Mutating an antibody against a clostridial acyl carrier protein

The target is an acyl carrier protein from Clostridia: MNMITKDVQKIVADLLAVDIEEVTLSARLIEDLNADSLDAVELAMSLEEHFEITVEDDEIERMNSVSDIVETIKRHRPDLEA

The starting antibody Fv, numbered sequentially along each chain, is: VH: EVQLLESGGGLVQPGGSLRLSCAASGFTVSKSASMWVRQAPGKGLEWVSGILGYGKTKVYADSVKGRFTISRDNSKNTLYLQMNSLRAEDTAVYYCAYYYFDPKKLTRNLIWGQGTMVTVSS VL: DIQMTQSPSTLSASVGDRVTITCRASQSIGNGLAWYQQKPGKAPKLLIYKGSILPSGVPSRFSGSGSGTEFTLTISSLQPDDFATYYCQQRNDPHTFGQGTKVEIK

Folding the sequences together gives this model.
């Protein structure tokens, strides 16, 4: 079981106020989940708090889908994969 | 305590320049969305410019594009608005504002300065 | 830019009245709408974000509804503190405000 994926999906669903079933790995934040211009800031802060990481601005701009978020977290916390 | 202190307003002639400053205390500005909003005397709010996405994306209203430049100095915890080629229609109170999200409390605040008056008149 | 149109521009009301203010976007903005209250000489105060969510500390008599292009701010029972000007704002880039609705004492 991949705890990063489950945790990301829950954080995204809670922040964007969407059903967890809509938060698939392929779901796009803006186009599929209706994220707005401030949701990216809030999402990054929630991920940083939960995973105890620092997300860079250029990483945030590349986070277009749920799978992009998961890959970003994996780069910062490879210890959580093991 | 979170606070904003605006400065740099004043009287200027058309075609002149001013630089507005907004010094923040009580939080780190590098992770906050930030903006300038203006209000002409007796008129409504007009969004002027903003810095989004942890500071990489700068956006301007069409009415100021090419004349105004928003910037942020993270070492001084300060937001700036450089205003060039000023016109009479730029006369307004200019507010800075920061979007602050506390992920532990799940609280959202939009923190505003008191405003600084810019008057563009001959 | 997305244009935001509020109606009415001015509204006269009495304490206890139910007040409704409408905001229309020129194109769909999903739920990306905020409402602000502003009193003379003061900076605006956030009342509603994402169309319907109240920040902590905002009285429950305020509510927001709508999505897409049509949004409504409702004050269920107007209080003396609620006489102010109200603005909607879309949160897409660039962020534009409606022209405002002034709520006055009847």
């Amino acid at each position: 079981m991949n705890m990063i994926t489950k945790d990301v999906q829950k954080i995204v669903a809670d922040l964007l106020a969407v059903d967890i079933e809509e938060v698939t790995l392929s779901a796009r934040l803006i186009e599929d989940l209706n994220a707005d211009s401030l949701d990216a800031v809030e999402l990054a802060m929630s991920l940083e708090e939960h995973f105890e990481i620092t997300v860079e601005d250029d990483e945030i701009e590349r986070m277009n889908s749920v799978s992009d978020i998961v890959e970003t977290i994996k780069r910062h916390r490879p210890d959580l994969e093991a | 305590e979170v606070q904003l202190l605006e400065s740099g307003g004043g009287l200027v002639q058309p075609g002149g320049s001013l630089r507005l400053s907004c010094a923040a205390s009580g939080f780190t500005v590098s992770k906050s969305a930030s903006m300038w909003v203006r209000q002409a005397p007796g008129k409504g709010l007009e969004w002027v410019s903003g810095i989004l996405g942890y500071g990489k994306t700068k956006v301007y209203a069409d009415s100021v594009k090419g004349r105004f430049t928003i910037s942020r100095d993270n070492s001084k915890n300060t937001l700036y608005l450089q205003m060039n080629s000023l016109r009479a229609e730029d006369t307004a109170v200019y507010y800075c504002a920061y979007y602050y999200f506390d992920p532990k409390k799940l609280t959202r605040n939009l923190i505003w300065g008191q405003g600084t008056m810019v008057t563009v008149s001959s | 830019d997305i244009q935001m149109t509020q109606s009415p521009s001015t509204l006269s009301a009495s304490v206890g009245d139910r007040v409704t203010i409408t905001c229309r976007a020129s194109q769909s903005i999903g739920n990306g709408l905020a409402w602000y209250q502003q009193k003379p000489g003061k900076a605006p105060k956030l009342l509603i974000y994402k169309g319907s969510i109240l920040p902590s500390g905002v009285p429950s008599r305020f509510s927001g509804s709508g999505s897409g292009t049509e949004f409504t701010l409702t004050i269920s029972s107007l209080q003396p503190d609620d006489f102010a000007t109200y603005y909607c704002q879309q949160r897409n880039d660039p962020h534009t405000f409606g022209q405002g609705t002034k709520v006055e004492i009847k």

All structures and outcomes described here are computed predictions, and none has been checked by experiment.

The first design puts arginine in place of heavy-chain Tyr54 (CDR-H2) and proline in place of light-chain Gly32 (CDR-L1). The tyrosine hydrogen-bonds to target Glu48 and lies against Asp57 and Ile60, while the glycine grazes Asp36. Predicted affinity is essentially unchanged, so the starting antibody remains the incumbent, the best design so far. The arginine forms salt bridges with Glu48 and Asp57 and a hydrogen bond to the Val55 backbone, and the proline rests on Asp36. Lost tyrosine packing and a lost hydrogen bond from light-chain Arg91 to target Ser37 may offset these gains.

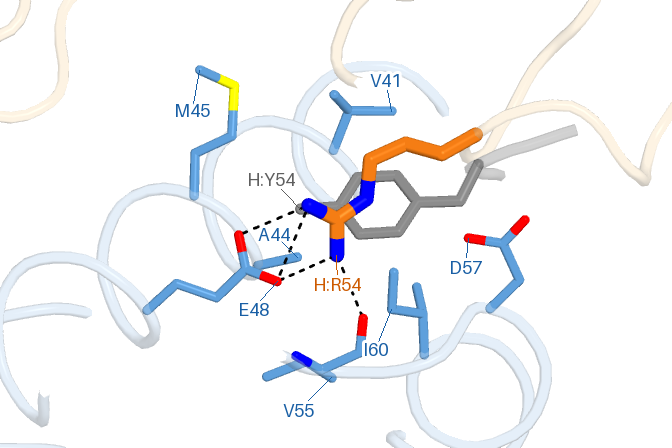
Arginine in place of heavy-chain Tyr54 near target Glu48, Val55 and Asp57, with the old side chain gray, the new one orange and target residues blue. Throughout, dashed lines are the polar contacts of just the one model drawn; the description keeps to bonds found in a majority of the models.

Next, asparagine stands in place of heavy-chain Phe101 (CDR-H3), whose ring lies against target Leu15, Glu42 and Met45. The mutation is expected to reduce affinity and is dropped. The model finds no reliable binding arrangement, probably because a small polar amide cannot cover the leucine and methionine as the ring does.

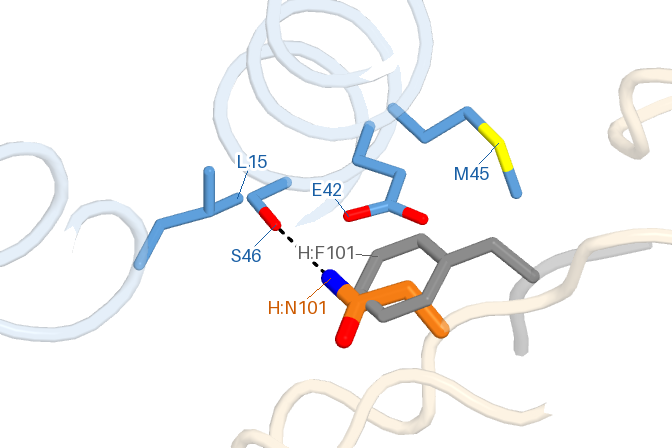
Asparagine in place of heavy-chain Phe101, with target Leu15, Glu42 and Met45.

With arginine in place of heavy-chain Lys56 (CDR-H2), which leans on target Asp57, the design scores level with the incumbent and is set aside. Arginine keeps both the charge and the contact.

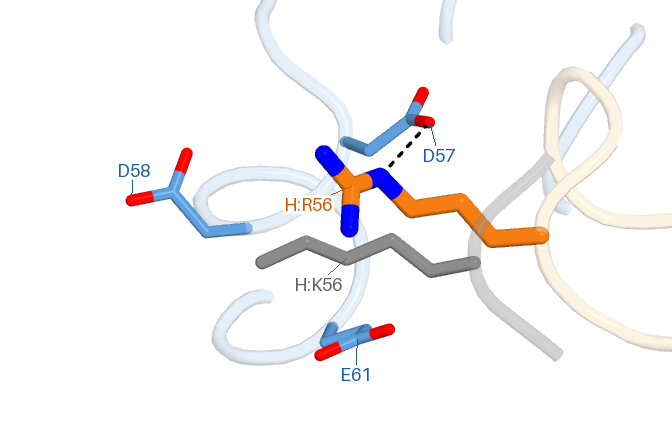
Arginine in place of heavy-chain Lys56, with target Asp57, Asp58 and Glu61.

Another design again has arginine in place of heavy-chain Tyr54. It adds phenylalanine in place of heavy-chain Gly55, which skims target Asp57; asparagine in place of heavy-chain Arg108 (CDR-H3), which pairs with Glu42; and threonine in place of light-chain Arg91 (CDR-L3), which pairs with Asp36. By the model, it is less likely to bind than the incumbent. Its placement is uncertain, and although giving up salt bridges to this acidic surface may hurt, no single mutation can be blamed.

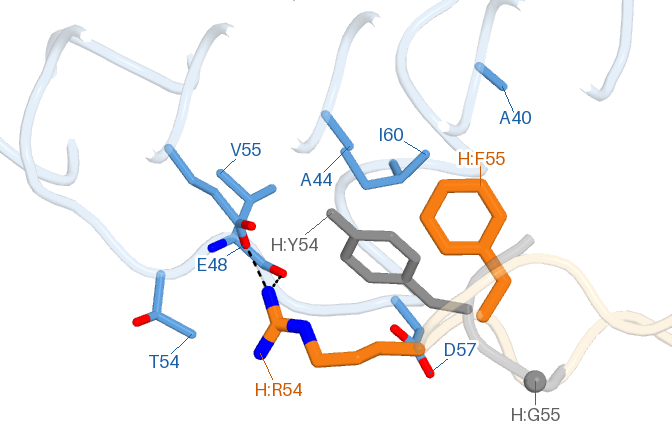
Arginine and phenylalanine in place of heavy-chain Tyr54 and Gly55, with target Glu48, Asp57 and Ile60.

Serine in place of heavy-chain Gly53 (CDR-H2), which only brushes target Val41 and Asp57, leaves predicted affinity about the same and is not retained. The serine is just as marginal to the interface.

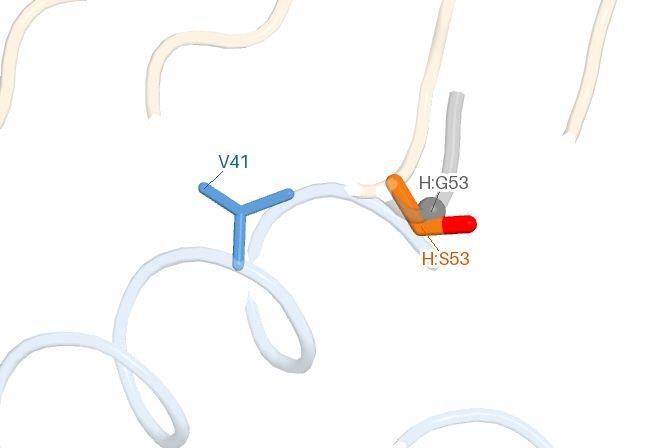
Serine in place of heavy-chain Gly53, with target Val41.

The heavy chain then takes arginine in place of Leu52 (CDR-H2), glycine in place of Tyr54, and asparagine in place of both Pro103 (CDR-H3) and Arg108. The leucine grazes target Ser37, the tyrosine bonds to Glu48, the proline meets Ser46 and Glu49, and Arg108 pairs with Glu42. This design scores below the incumbent and cannot be placed with confidence. Stripping contacts from two loops at once is a plausible cause.

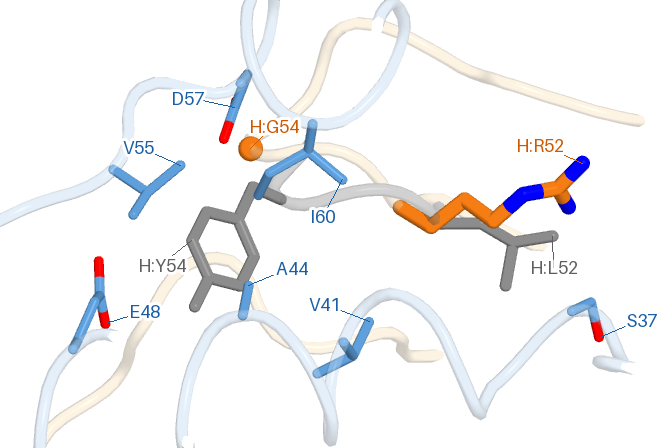
Glycine and arginine in place of heavy-chain Tyr54 and Leu52, overlaid on the earlier complex near target Ser37, Glu48 and Asp57.

Leucine in place of light-chain Arg91 alters a residue that has a salt bridge to target Asp36 and a backbone hydrogen bond to Ser37. The mutation is expected to enhance affinity, and this design becomes the incumbent. The leucine holds Ser37 through its backbone and nestles against target Leu38. Heavy-chain Arg108 now reaches Asp36 and Leu38, and heavy-chain Leu106 meets target Leu15, although heavy-chain Tyr99 lets go of Glu42. A salt bridge seems dispensable when a neighbor can take over its acidic partner.

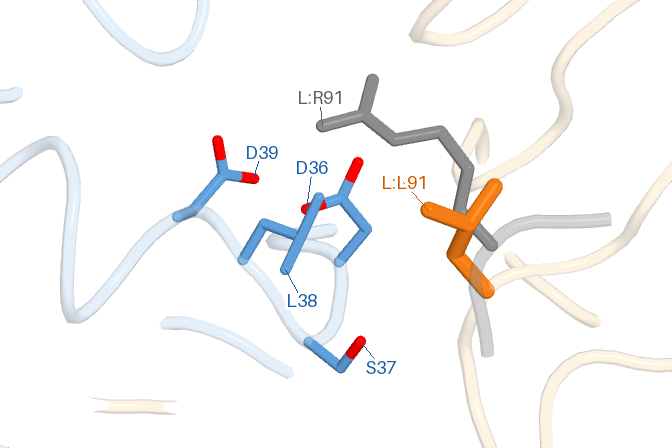
Leucine in place of light-chain Arg91, with target Asp36, Ser37 and Leu38.

On this background come arginine in place of heavy-chain Lys31 (CDR-H1) and proline in place of heavy-chain Tyr54. The lysine pairs with target Glu48, and the tyrosine now lies along Val41, Met45, Glu48 and Ile60, hydrogen-bonding to Met45, Glu48 and Asp57. The design scores above the incumbent and replaces it. Arg31 bridges Glu48 and Asp57, bonds to the Val55 backbone and touches Val41. Pro54 sits against Val41, Asp57, Ile60 and Glu61, and the backbone of heavy-chain Gly55 bonds to Glu61. The compact proline may make room for arginine's broad charged group while preserving nonpolar contact, but the two are tested only together.

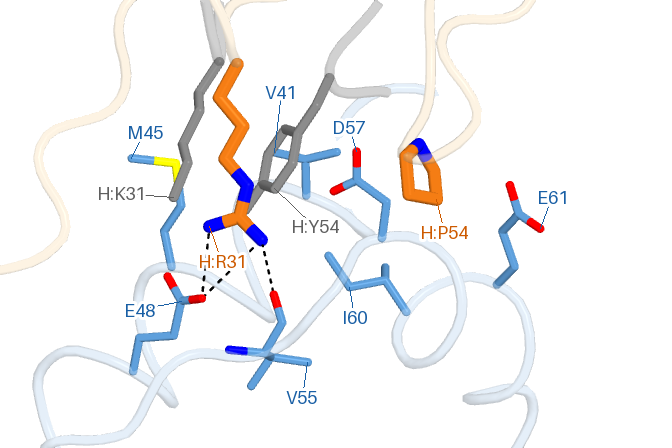
Proline and arginine in place of heavy-chain Tyr54 and Lys31, with the old binder overlaid on the new complex near target Val41, Glu48, Asp57 and Ile60.

Isoleucine in place of heavy-chain Leu106 (CDR-H3), now only lightly touching target Asp14 and Ser46, makes no clear difference to predicted affinity, and leucine stays. The isomer trades one glancing contact for another, with Leu15.

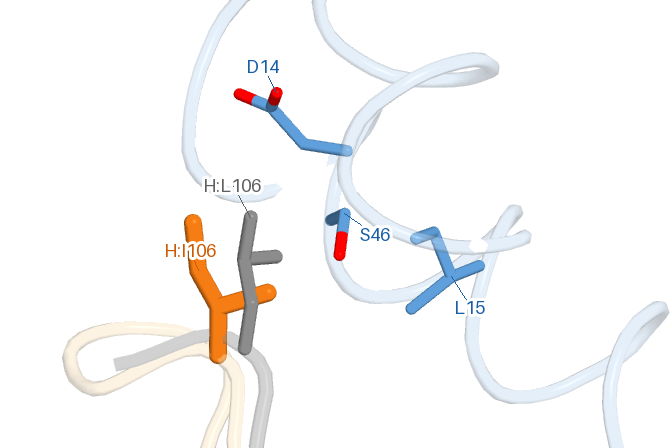
Isoleucine in place of heavy-chain Leu106, with target Asp14, Leu15 and Ser46.

The following design has phenylalanine in place of heavy-chain Leu52, which skims target Ser37 and Leu38, and asparagine in place of light-chain Gly32, which now has no lasting contact. The model rates it more likely to bind, making it the incumbent. The ring settles onto Ser37 and Leu38, while the asparagine rests on Asp36 and hydrogen-bonds to the backbone of target Asn34. Light-chain Leu91 loses its grip on Asp36 and Ser37. Both larger side chains appear to fill gaps, though their contributions cannot be separated.

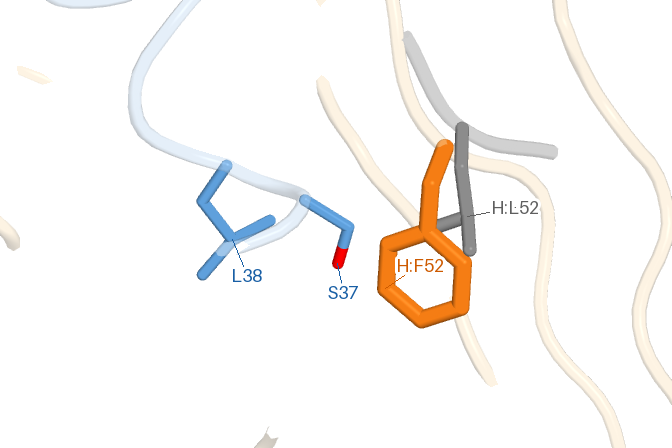
Phenylalanine in place of heavy-chain Leu52, with target Ser37 and Leu38.

Now the heavy chain receives threonine in place of Arg31, asparagine in place of Phe52, arginine in place of Tyr99 (CDR-H3) and leucine in place of Pro103. Arg31 bridges target Glu48 and Asp57, both rings touch Leu38, and the proline meets Met45 and Glu49. Predicted affinity falls sharply, and the incumbent stands. No dependable complex emerges, perhaps because the salt bridges and the aromatic cover on Leu38 vanish together.

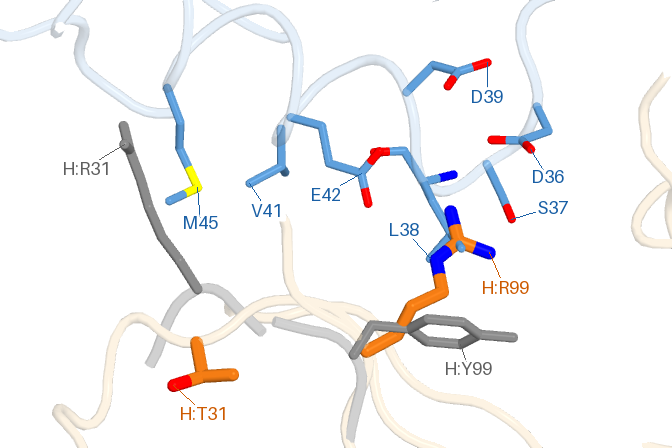
Threonine and arginine in place of heavy-chain Arg31 and Tyr99, overlaid on the earlier complex near target Leu38, Val41 and Glu42.

Threonine in place of heavy-chain Lys105 (CDR-H3) and alanine in place of light-chain Gly51 (CDR-L2) change residues with no persistent target contact. The design scores on a par with the incumbent and is passed over. Neither replacement engages the target.

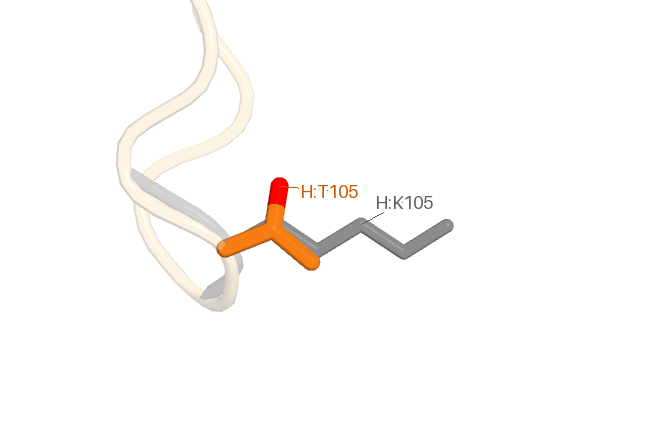
Threonine in place of heavy-chain Lys105, with no target residue near enough to draw.

A further design gives the heavy chain tyrosine in place of Phe52, Phe101 and Arg108, and glutamate in place of Pro103. The phenylalanines cover target Leu38 and Leu15 among others, the proline touches Met45 and Glu49, and the arginine pairs with Asp36, Asp39 and Glu42. It scores far below the incumbent and is discarded. The antibody shifts: Tyr52 leaves Leu38, Tyr101 keeps only Met45, Glu103 finds no stable partner, and Tyr108 lies on Val41, Glu42 and Met45 without salt bridges. Removing positive charge while adding negative charge probably suits this acidic face poorly.

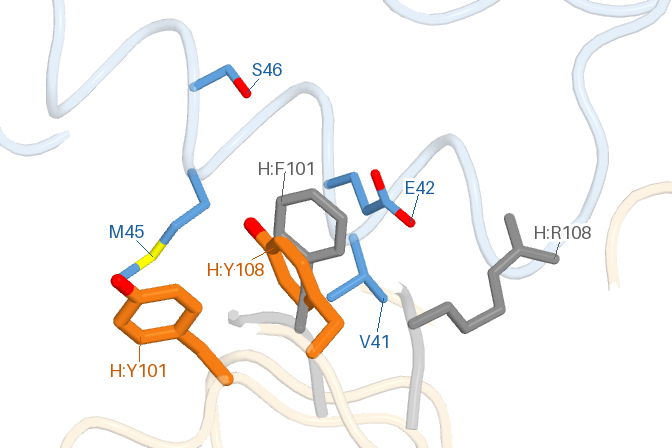
Tyrosines in place of heavy-chain Arg108 and Phe101, with the old binder overlaid on the new complex near target Val41, Glu42 and Met45.

The light chain next takes valine in place of Ile53 (CDR-L2), which touches target Ala17, and asparagine in place of Leu91, now only brushing Asp36, Ser37 and Leu38. Expected affinity hardly moves, and the incumbent is kept. Valine draws back from Ala17 while asparagine settles on Asp36, possibly an even exchange.

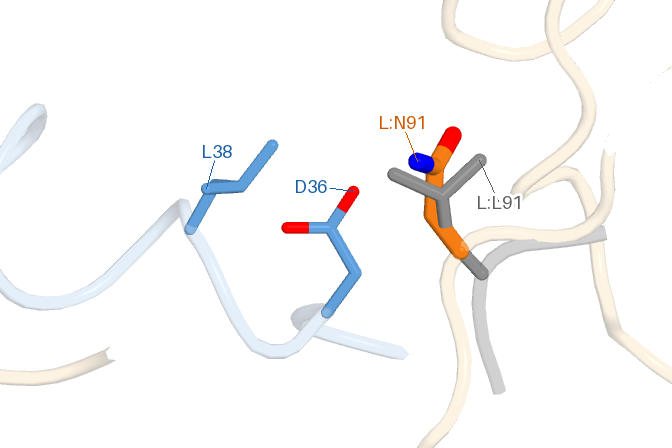
Asparagine in place of light-chain Leu91, with target Asp36 and Leu38.

The same two light-chain mutations are then joined by leucine in place of both heavy-chain Ser32 (CDR-H1) and Tyr100 (CDR-H3), neither of which holds a target contact. This combination is expected to enhance affinity and becomes the incumbent. Val53 and Asn91 behave as before, light-chain Lys50 gains contact with target Ala17, and heavy-chain Arg108 loses its bridge to Asp36. Since the light-chain pair alone is neutral, one or both leucines seem to be needed. Neither engages the target, so the contacts do not explain the gain.

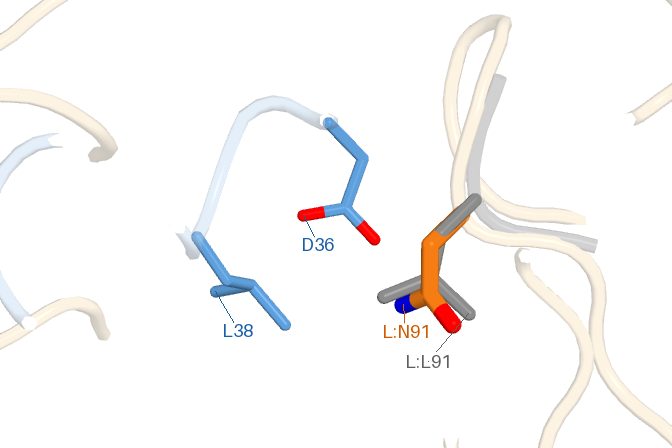
Asparagine in place of light-chain Leu91 in the combined design, with target Asp36 and Leu38.

This design is the best overall, with a confidently modelled interface, and is predicted to bind far better than the starting antibody: VH: EVQLLESGGGLVQPGGSLRLSCAASGFTVSRLASMWVRQAPGKGLEWVSGIFGPGKTKVYADSVKGRFTISRDNSKNTLYLQMNSLRAEDTAVYYCAYYLFDPKKLTRNLIWGQGTMVTVSS VL: DIQMTQSPSTLSASVGDRVTITCRASQSIGNNLAWYQQKPGKAPKLLIYKGSVLPSGVPSRFSGSGSGTEFTLTISSLQPDDFATYYCQQNNDPHTFGQGTKVEIK

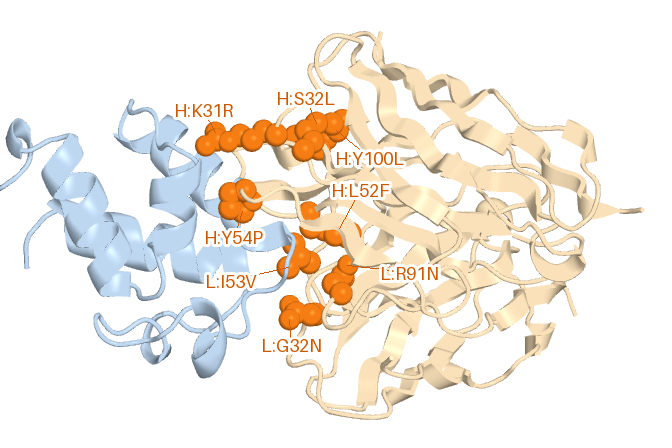
The final complex, with the target pale blue, the antibody pale orange and the side chains that differ from the start as orange spheres.

For this target, the predictions favor positive charges on its acidic clusters: heavy-chain Arg31 at Glu48 and Asp57, heavy-chain Lys56 at Asp57, heavy-chain Arg108 at Asp39 and Glu42, and light-chain Lys50 at Asp36 and Asp39. Its nonpolar patches suit rings from the heavy chain, with Phe101 on Leu15 and Met45, Phe52 and Tyr99 on Leu38, Pro54 on Ile60 and Pro103 on Met45. From the light chain, Asn31 and Asn32 offer hydrogen bonds to exposed target backbone, His95 bonds to Ser37, and position 91 does better with leucine or asparagine than with arginine.

The predictions argue against a small polar residue at heavy-chain 101 and, less certainly because the mutations come in groups, against losing heavy-chain Arg31, Pro103 or Arg108 or bringing an acid to this face. Added positive charge is not enough by itself, and conservative swaps at the rim change little.